Side-chain swaps in a minibinder against a DUF7352 domain protein

Target, a DUF7352 domain-containing protein from Bacteroidota: MKAIYKYQLPIQETHILELPEGYEIIRVEAIDGLFFLWAIVNTNENHPKTKCYLEFYKTGQPFKSEDLESLSFLGTCKLFIGQELCLYVFENFKPLWT

Starting binder, 84 residues: DLEFQFETAERVAKWALRVIREVLANPEGVELEAMKRVYRMAKLVLPRFKRRASQLGIEVSELEREVEEAIRELEEVIERRERQ

A model of the two together, with the target as the first chain:
């Protein structure tokens, strides 16, 4: 059986999550200063898990690699810390290969 | 921005296809567990690409078929290695 699960993420620039294999990330958003990710997942508790690598970037922040071909854009997270701060969120598929 | 989400998903799908094809060109030079990681990665990339295309009403059947075929060929190589 599949369902949409919501995951709270720490406030940091990179993340490695353990998500059920076959996950489908459908939304990322900052709510009340916290980062969240929604994914369609298999709900069986014995379903194997895999690593999901996320990278958050601010406007003007250099990418970690000159080669961006493994980065899939997921959306933005907007924080209000006296003014709007927009973070661009990518999943990096290259670490799965290596 | 749905367009950028699609554009990067398509770029990743093309990249994943190249990675699979590199493995298939010399499977003896690749560890079995590395092949399995490529396989699992591709199984995540393909559905995202299809979803993003669907959200924009974009037909992507050629690339979709190429990735599906590459995944199928990789699976056969993995199964052969596991039986030995």
């Amino acid at each position: 059986m599949k369902a949409i699960y919501k995951y709270q993420l720490p406030i940091q620039e990179t993340h490695i999550l353990e998500l059920p294999e076959g996950y489908e990330i459908i939304r990322v958003e900052a709510i009340d200063g916290l980062f969240f990710l929604w994914a369609i997942v298999n709900t069986n508790e014995n379903h194997p898990k895999t690593k999901c690598y996320l990278e958050f970037y601010k406007t003007g922040q250099p990418f970690k690699s000159e080669d961006l071909e493994s980065l899939s854009f997921l959306g933005t997270c907007k924080l209000f810390i006296g003014q709007e701060l927009c973070l661009y969120v990518f999943e990096n598929f290259k670490p799965l290969w290596t | 921005d749905l367009e950028f989400q699609f554009e990067t998903a398509e770029r990743v799908a093309k990249w994943a296809l190249r990675v699979i094809r590199e493995v298939l060109a010399n499977p003896e030079g690749v560890e079995l567990e590395a092949m399995k990681r490529v396989y699992r990665m591709a199984k995540l990339v393909l559905p995202r690409f299809k979803r993003r295309a669907s959200q924009l009403g974009i037909e992507v059947s050629e690339l979709e078929r190429e990735v599906e075929e590459a995944i199928r060929e990789l699976e056969e190589v993995i199964e052969r290695r596991e039986r030995q």

The site ran from the target's strand residues S72 and F73, across F93, to helical L96 and W97, bordered by the acidic E21, E24, E69 and E91. The binder covered it with its first two helices. All structures and effects on binding here are presumably reasonable estimates from structure prediction, and none was measured. Each round made several swaps in the reference, the best binder so far, so no outcome isolates one swap.

Round 1 made F4L/V23I/L44V, and predicted affinity rose. The binder's L4 kept target F73 but gave up F90, I23 stayed against target W97, and V44 retained target Y23 and F93 while leaving G22. The smaller side chains may have let the helices settle, since binder W15 now reached W97, and binder R37 and R51 hydrogen-bonded to the target backbone at L96 and I25, respectively. This became the reference.

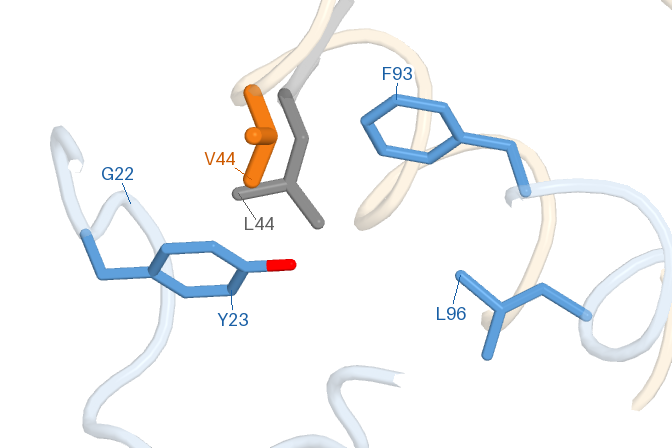
L44V beside target G22, Y23, F93 and L96, with the old side chain gray, the new one orange and target residues blue. Only one of the repeated predictions is pictured each time, with dashes for its possible hydrogen bonds; a bond that most other predictions lack is treated as absent in the text.

In round 2, A9G/R37W/R40I was predicted to be severely damaging. The binder could not be placed reliably, so any explanation rests on the old contacts. Isoleucine could not reproduce R40's salt bridge with target E21, and tryptophan was a bulky substitute for the arginine bonded to target L96.

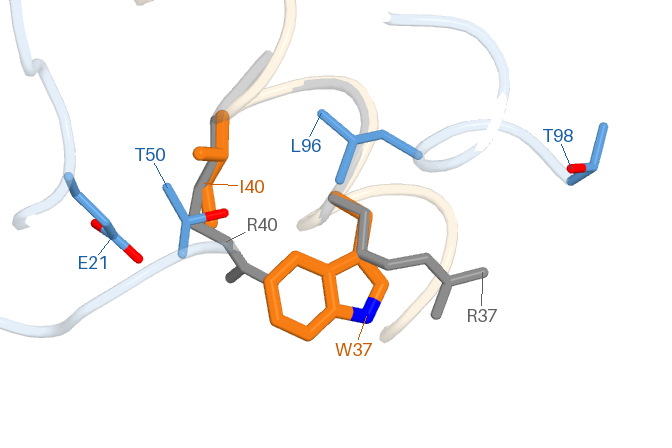
R37W/R40I near target E21, L96 and T98, overlaid on the reference pose.

With L4G/R18E/R51L/R52N, in round 3, predicted affinity fell sharply. The binder's G4 only grazed target F73, and its salt bridges from R18 to target E69 and from R51 to target E24 disappeared. L51 found target I26 instead, apparently poor compensation for stripping positive charge from an acidic border.

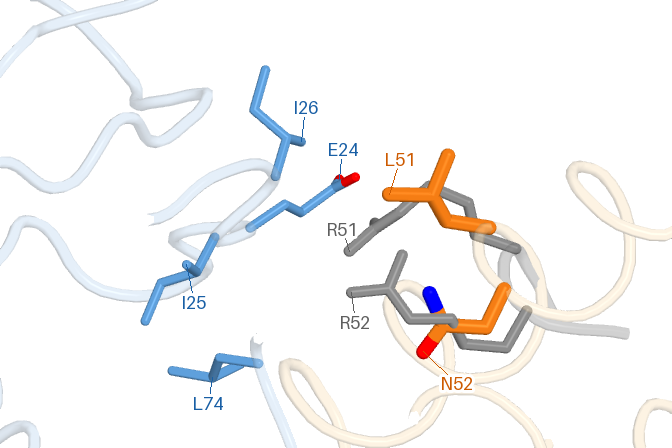
R51L/R52N beside target E24, I25, I26 and L74.

Round 4, W15F/R18E/R40G/P47R, was computed to be highly unfavorable and yielded no trustworthy complex. Binder W15 had spanned target E69, S70, F93, K94 and W97, a stretch probably too wide for phenylalanine. The swaps also removed the arginines paired with target E69 and E21.

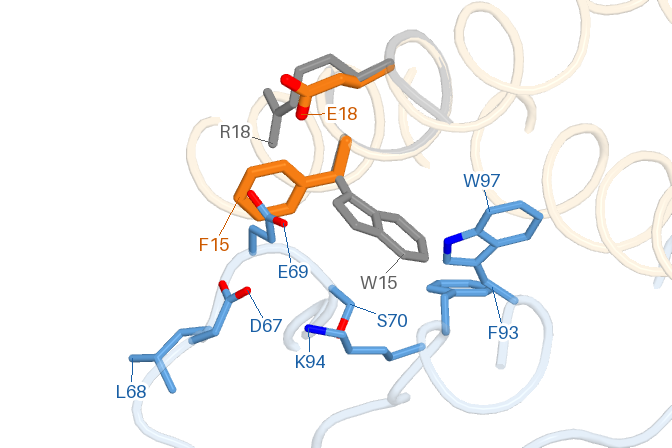
W15F/R18E near target E69, S70, F93, K94 and W97, overlaid on the reference pose.

The swaps of round 5, Q5E/R18V/R37G/R52H, were expected to hurt greatly. The binding mode became uncertain, perhaps because valine could not pair with target E69 and glycine had no side chain to reach the backbone of target L96.

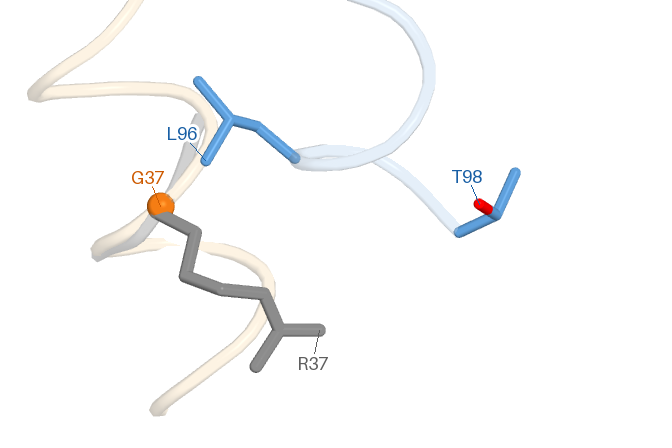
R37G near target L96 and T98, overlaid on the reference pose.

Round 6 tried V19S/R48Q/R51P, and predicted affinity dropped steeply, with no dependable placement. Binder R48 had combined a hydrogen bond to target S72, a salt bridge to E91 and contact with F93, and neutral glutamine could not do all of this. Proline probably also strained the second helix, while serine offered target W97 little nonpolar surface.

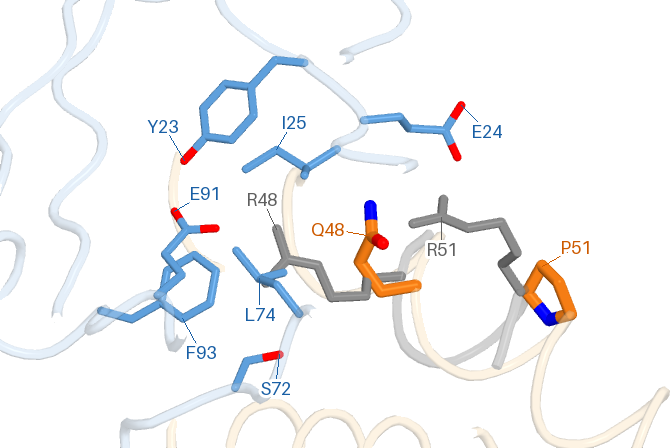
R48Q/R51P near target E24, I25, S72, E91 and F93, overlaid on the reference pose.

R37L/V44Y/R51K, in round 7, was predicted to be very damaging. The pose was unresolved, but tyrosine may have crowded the space against target Y23 and F93. Leucine could not hydrogen-bond to target L96, and lysine kept R51's charge without its broad bonding group.

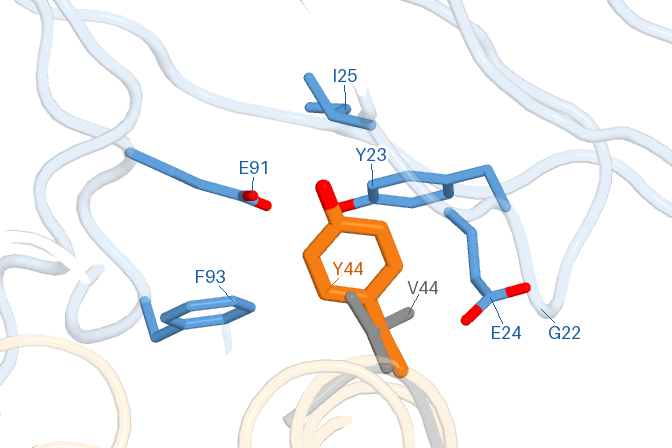
V44Y near target G22, Y23 and F93, overlaid on the reference pose.

In round 8, L4F/R37Y/V45I/R51E was computed to be strongly unfavorable. The binder's Y37 bonded to the backbone of target F93 instead of L96, and E51 lost target E24, as like charges would suggest. Although F4 and I45 kept their partners, the binder shifted, separating its T8, V12 and W15 from target S72, S70 and W97, respectively.

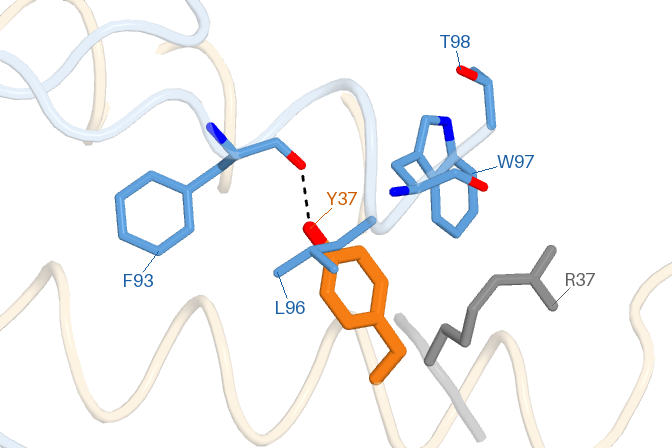
R37Y beside target F93, L96, W97 and T98.

Round 9 introduced Q5A/A34K/R40N/P47A, which was predicted to be advantageous. Where alanine had made no lasting contact, the binder's K34 lay against target W97 and hydrogen-bonded to its backbone. N40 replaced the salt bridge to target E21 with a hydrogen bond, A5 drew back from target F73, and removing P47 may have relaxed the second helix. Binder V44 and R48 also gained target G22 and L74, respectively. This variant became the reference.

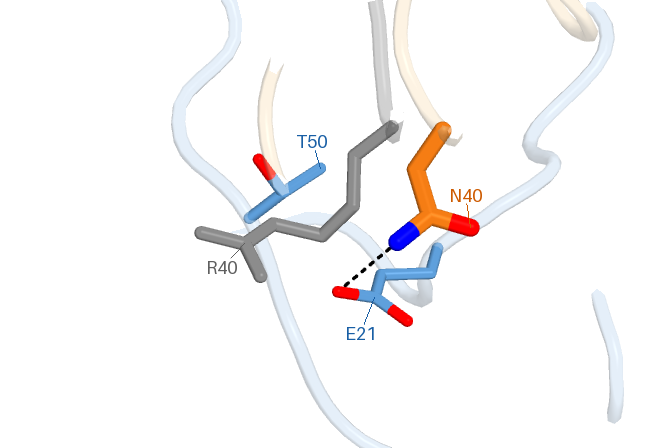
R40N beside target E21 and T50.

For R11K/I23Q/V44A, in round 10, predicted affinity fell a long way. The binder's K11 lost arginine's bond to the backbone of target L68, Q23 left target W97, and A44 merely brushed target F93. The interface thus thinned on both helices.

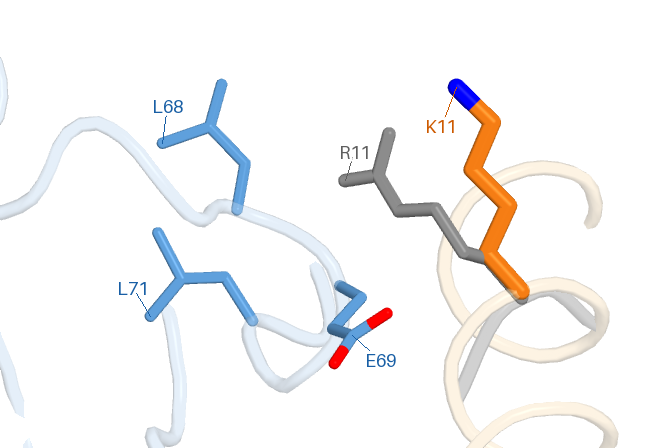
R11K beside target L68, E69 and L71.

Round 11, V19T/E22H/I23Y/N40H, was expected to hurt badly. The binder's H40 touched target E21 without a hydrogen bond. T19 stayed against target W97 and Y23 bonded to its backbone, but binder K34 lost that residue entirely, possibly displaced by the tyrosine. New contacts elsewhere evidently did not compensate.

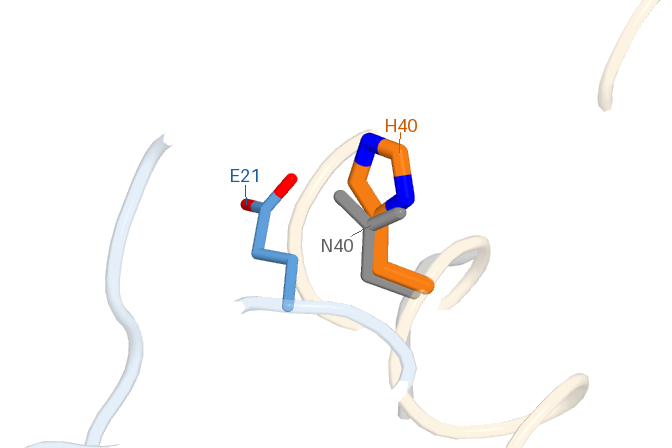
N40H beside target E21.

In round 12, A5G/K34D/R37Y/V44A was predicted to be heavily damaging. The binder's D34 and Y37 failed to keep the backbone bonds to target W97 and L96, plausibly because aspartate cannot donate to a carbonyl and tyrosine is less flexible than arginine. A44 again lost target G22 and Y23, and binder W15 and V19 came away from W97.

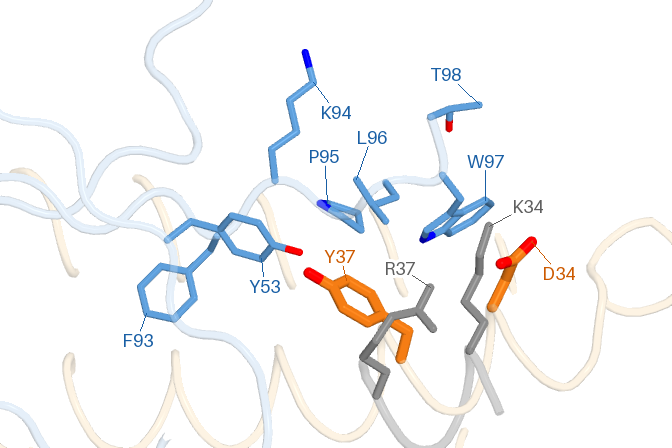
R37Y/K34D beside target F93, P95, L96 and W97.

Round 13 made A5T/R11Y/V38T, and predicted affinity fell. The binder's T5 improved contact with target F73, but Y11 lost the bond to target L68 and the more polar T38 scarcely met target W97. Those losses seem to have outweighed the gain.

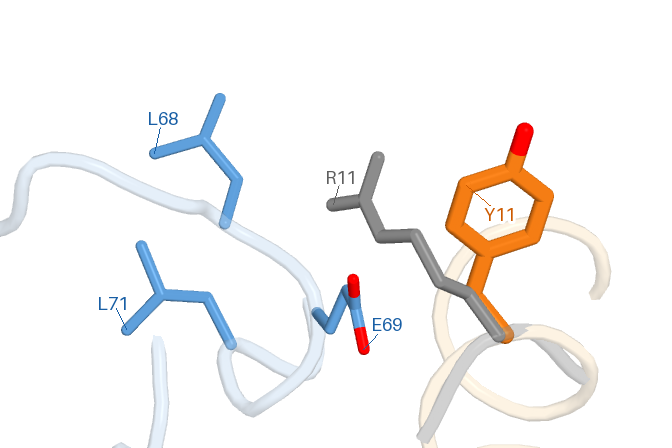
R11Y beside target L68, E69 and L71.

T8V/E22K/V45Q, in round 14, was computed to be very unfavorable, leaving the binder's position in doubt. Valine has threonine's shape but lacks the hydroxyl that presumably bonded to the backbone of target F73. Glutamine also put a polar group where V45 had met target F93.

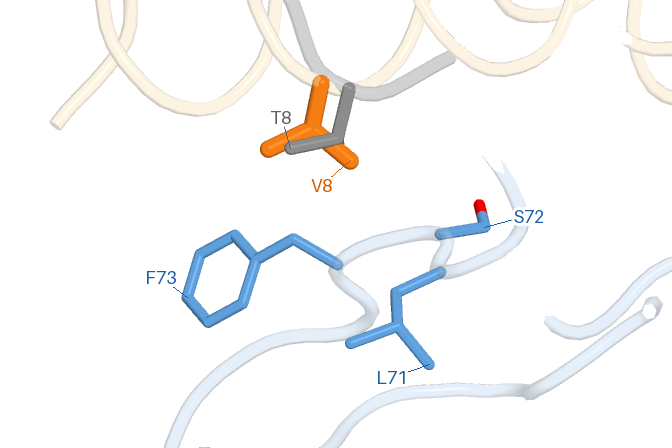
T8V near target L71, S72 and F73, overlaid on the reference pose.

Round 15, A9S/R52V/I58V/V67L, was predicted to be tolerated, with little change either way. Binder positions 9 and 52 had only skimmed the target's S72 to L74 strand, and 58 and 67 made no regular contact, so little was at stake. The reference was retained.

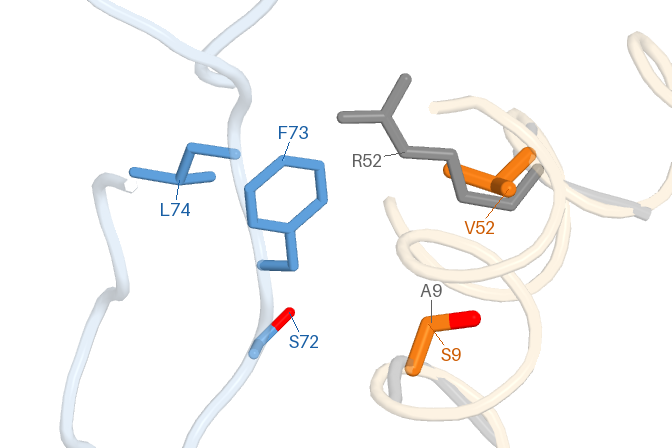
A9S/R52V beside target S72, F73 and L74.

With A5H/A9R/V12I/R51K, in round 16, predicted affinity plunged and no credible pose emerged. Binder V12 had nestled among target S70, L71, S72 and F93, and enlarging it along with positions 5 and 9 may have pushed the first helix away.

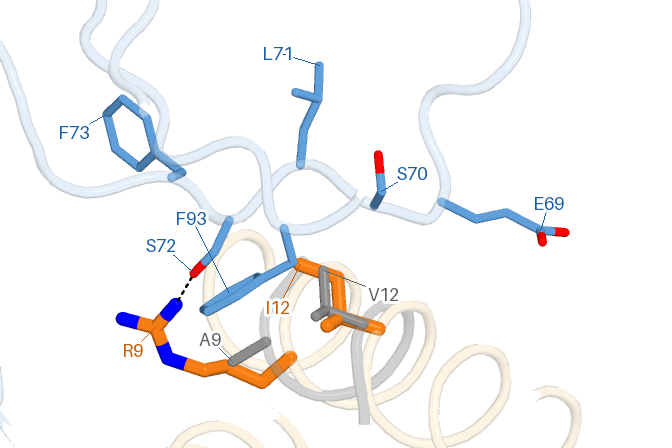
V12I/A9R near target S70, L71, S72, F73 and F93, overlaid on the reference pose.

In round 17, W15T/R18K/N40R/R51V was expected to hurt. The binder's T15 held only target E69, giving up tryptophan's broad coverage, while K18 and V51 lost the salt bridges to target E69 and E24. R40 restored the bridge to target E21, apparently not enough to make up the difference.

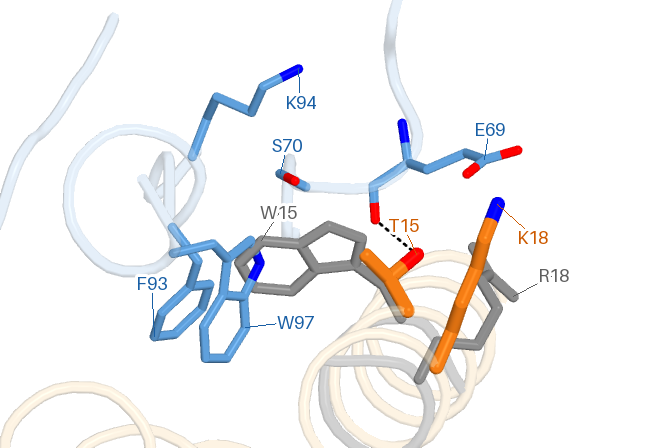
W15T/R18K beside target E69, S70, F93, K94 and W97.

The best design was therefore that of round 9, carrying F4L/Q5A/V23I/A34K/R40N/L44V/P47A. Its interface was modelled with confidence, and its predicted affinity was far above that of the starting binder.

Final binder: DLELAFETAERVAKWALRVIREILANPEGVELEKMKRVYNMAKVVLARFKRRASQLGIEVSELEREVEEAIRELEEVIERRERQ

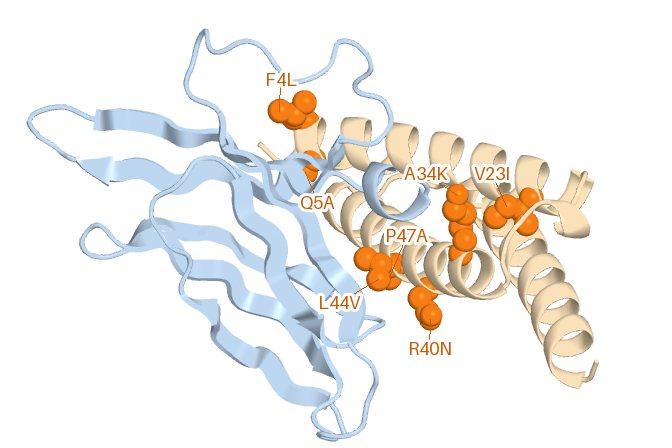
The final complex, with the target pale blue, the binder pale orange and side chains that differ from the start as orange spheres.

Although the swaps were never separated, the predictions favored a closely fitted nonpolar center. On the binder, this meant W15 spanning the site, V12, M41, V44 and V45 against target F93, V19, I23 and V38 around target W97, and L4 on target F73. Position 44 appeared to suit a mid-sized aliphatic side chain, since alanine and tyrosine occurred only in poorer designs.

Around that center, the predictions favored hydrogen bonds from binder T8, R11, K34 and R37 to the target backbone at F73, L68, W97 and L96, respectively. They also favored arginines at binder positions 18, 48 and 51, facing target E69, E91 and E24, while neutral N40 sufficed for target E21. The changes to avoid, by these predictions, were replacing those arginines (even with lysine at 11, 18 or 51), setting acidic residues opposite the target's glutamates, shrinking W15, and putting polar or bulky groups into the nonpolar center.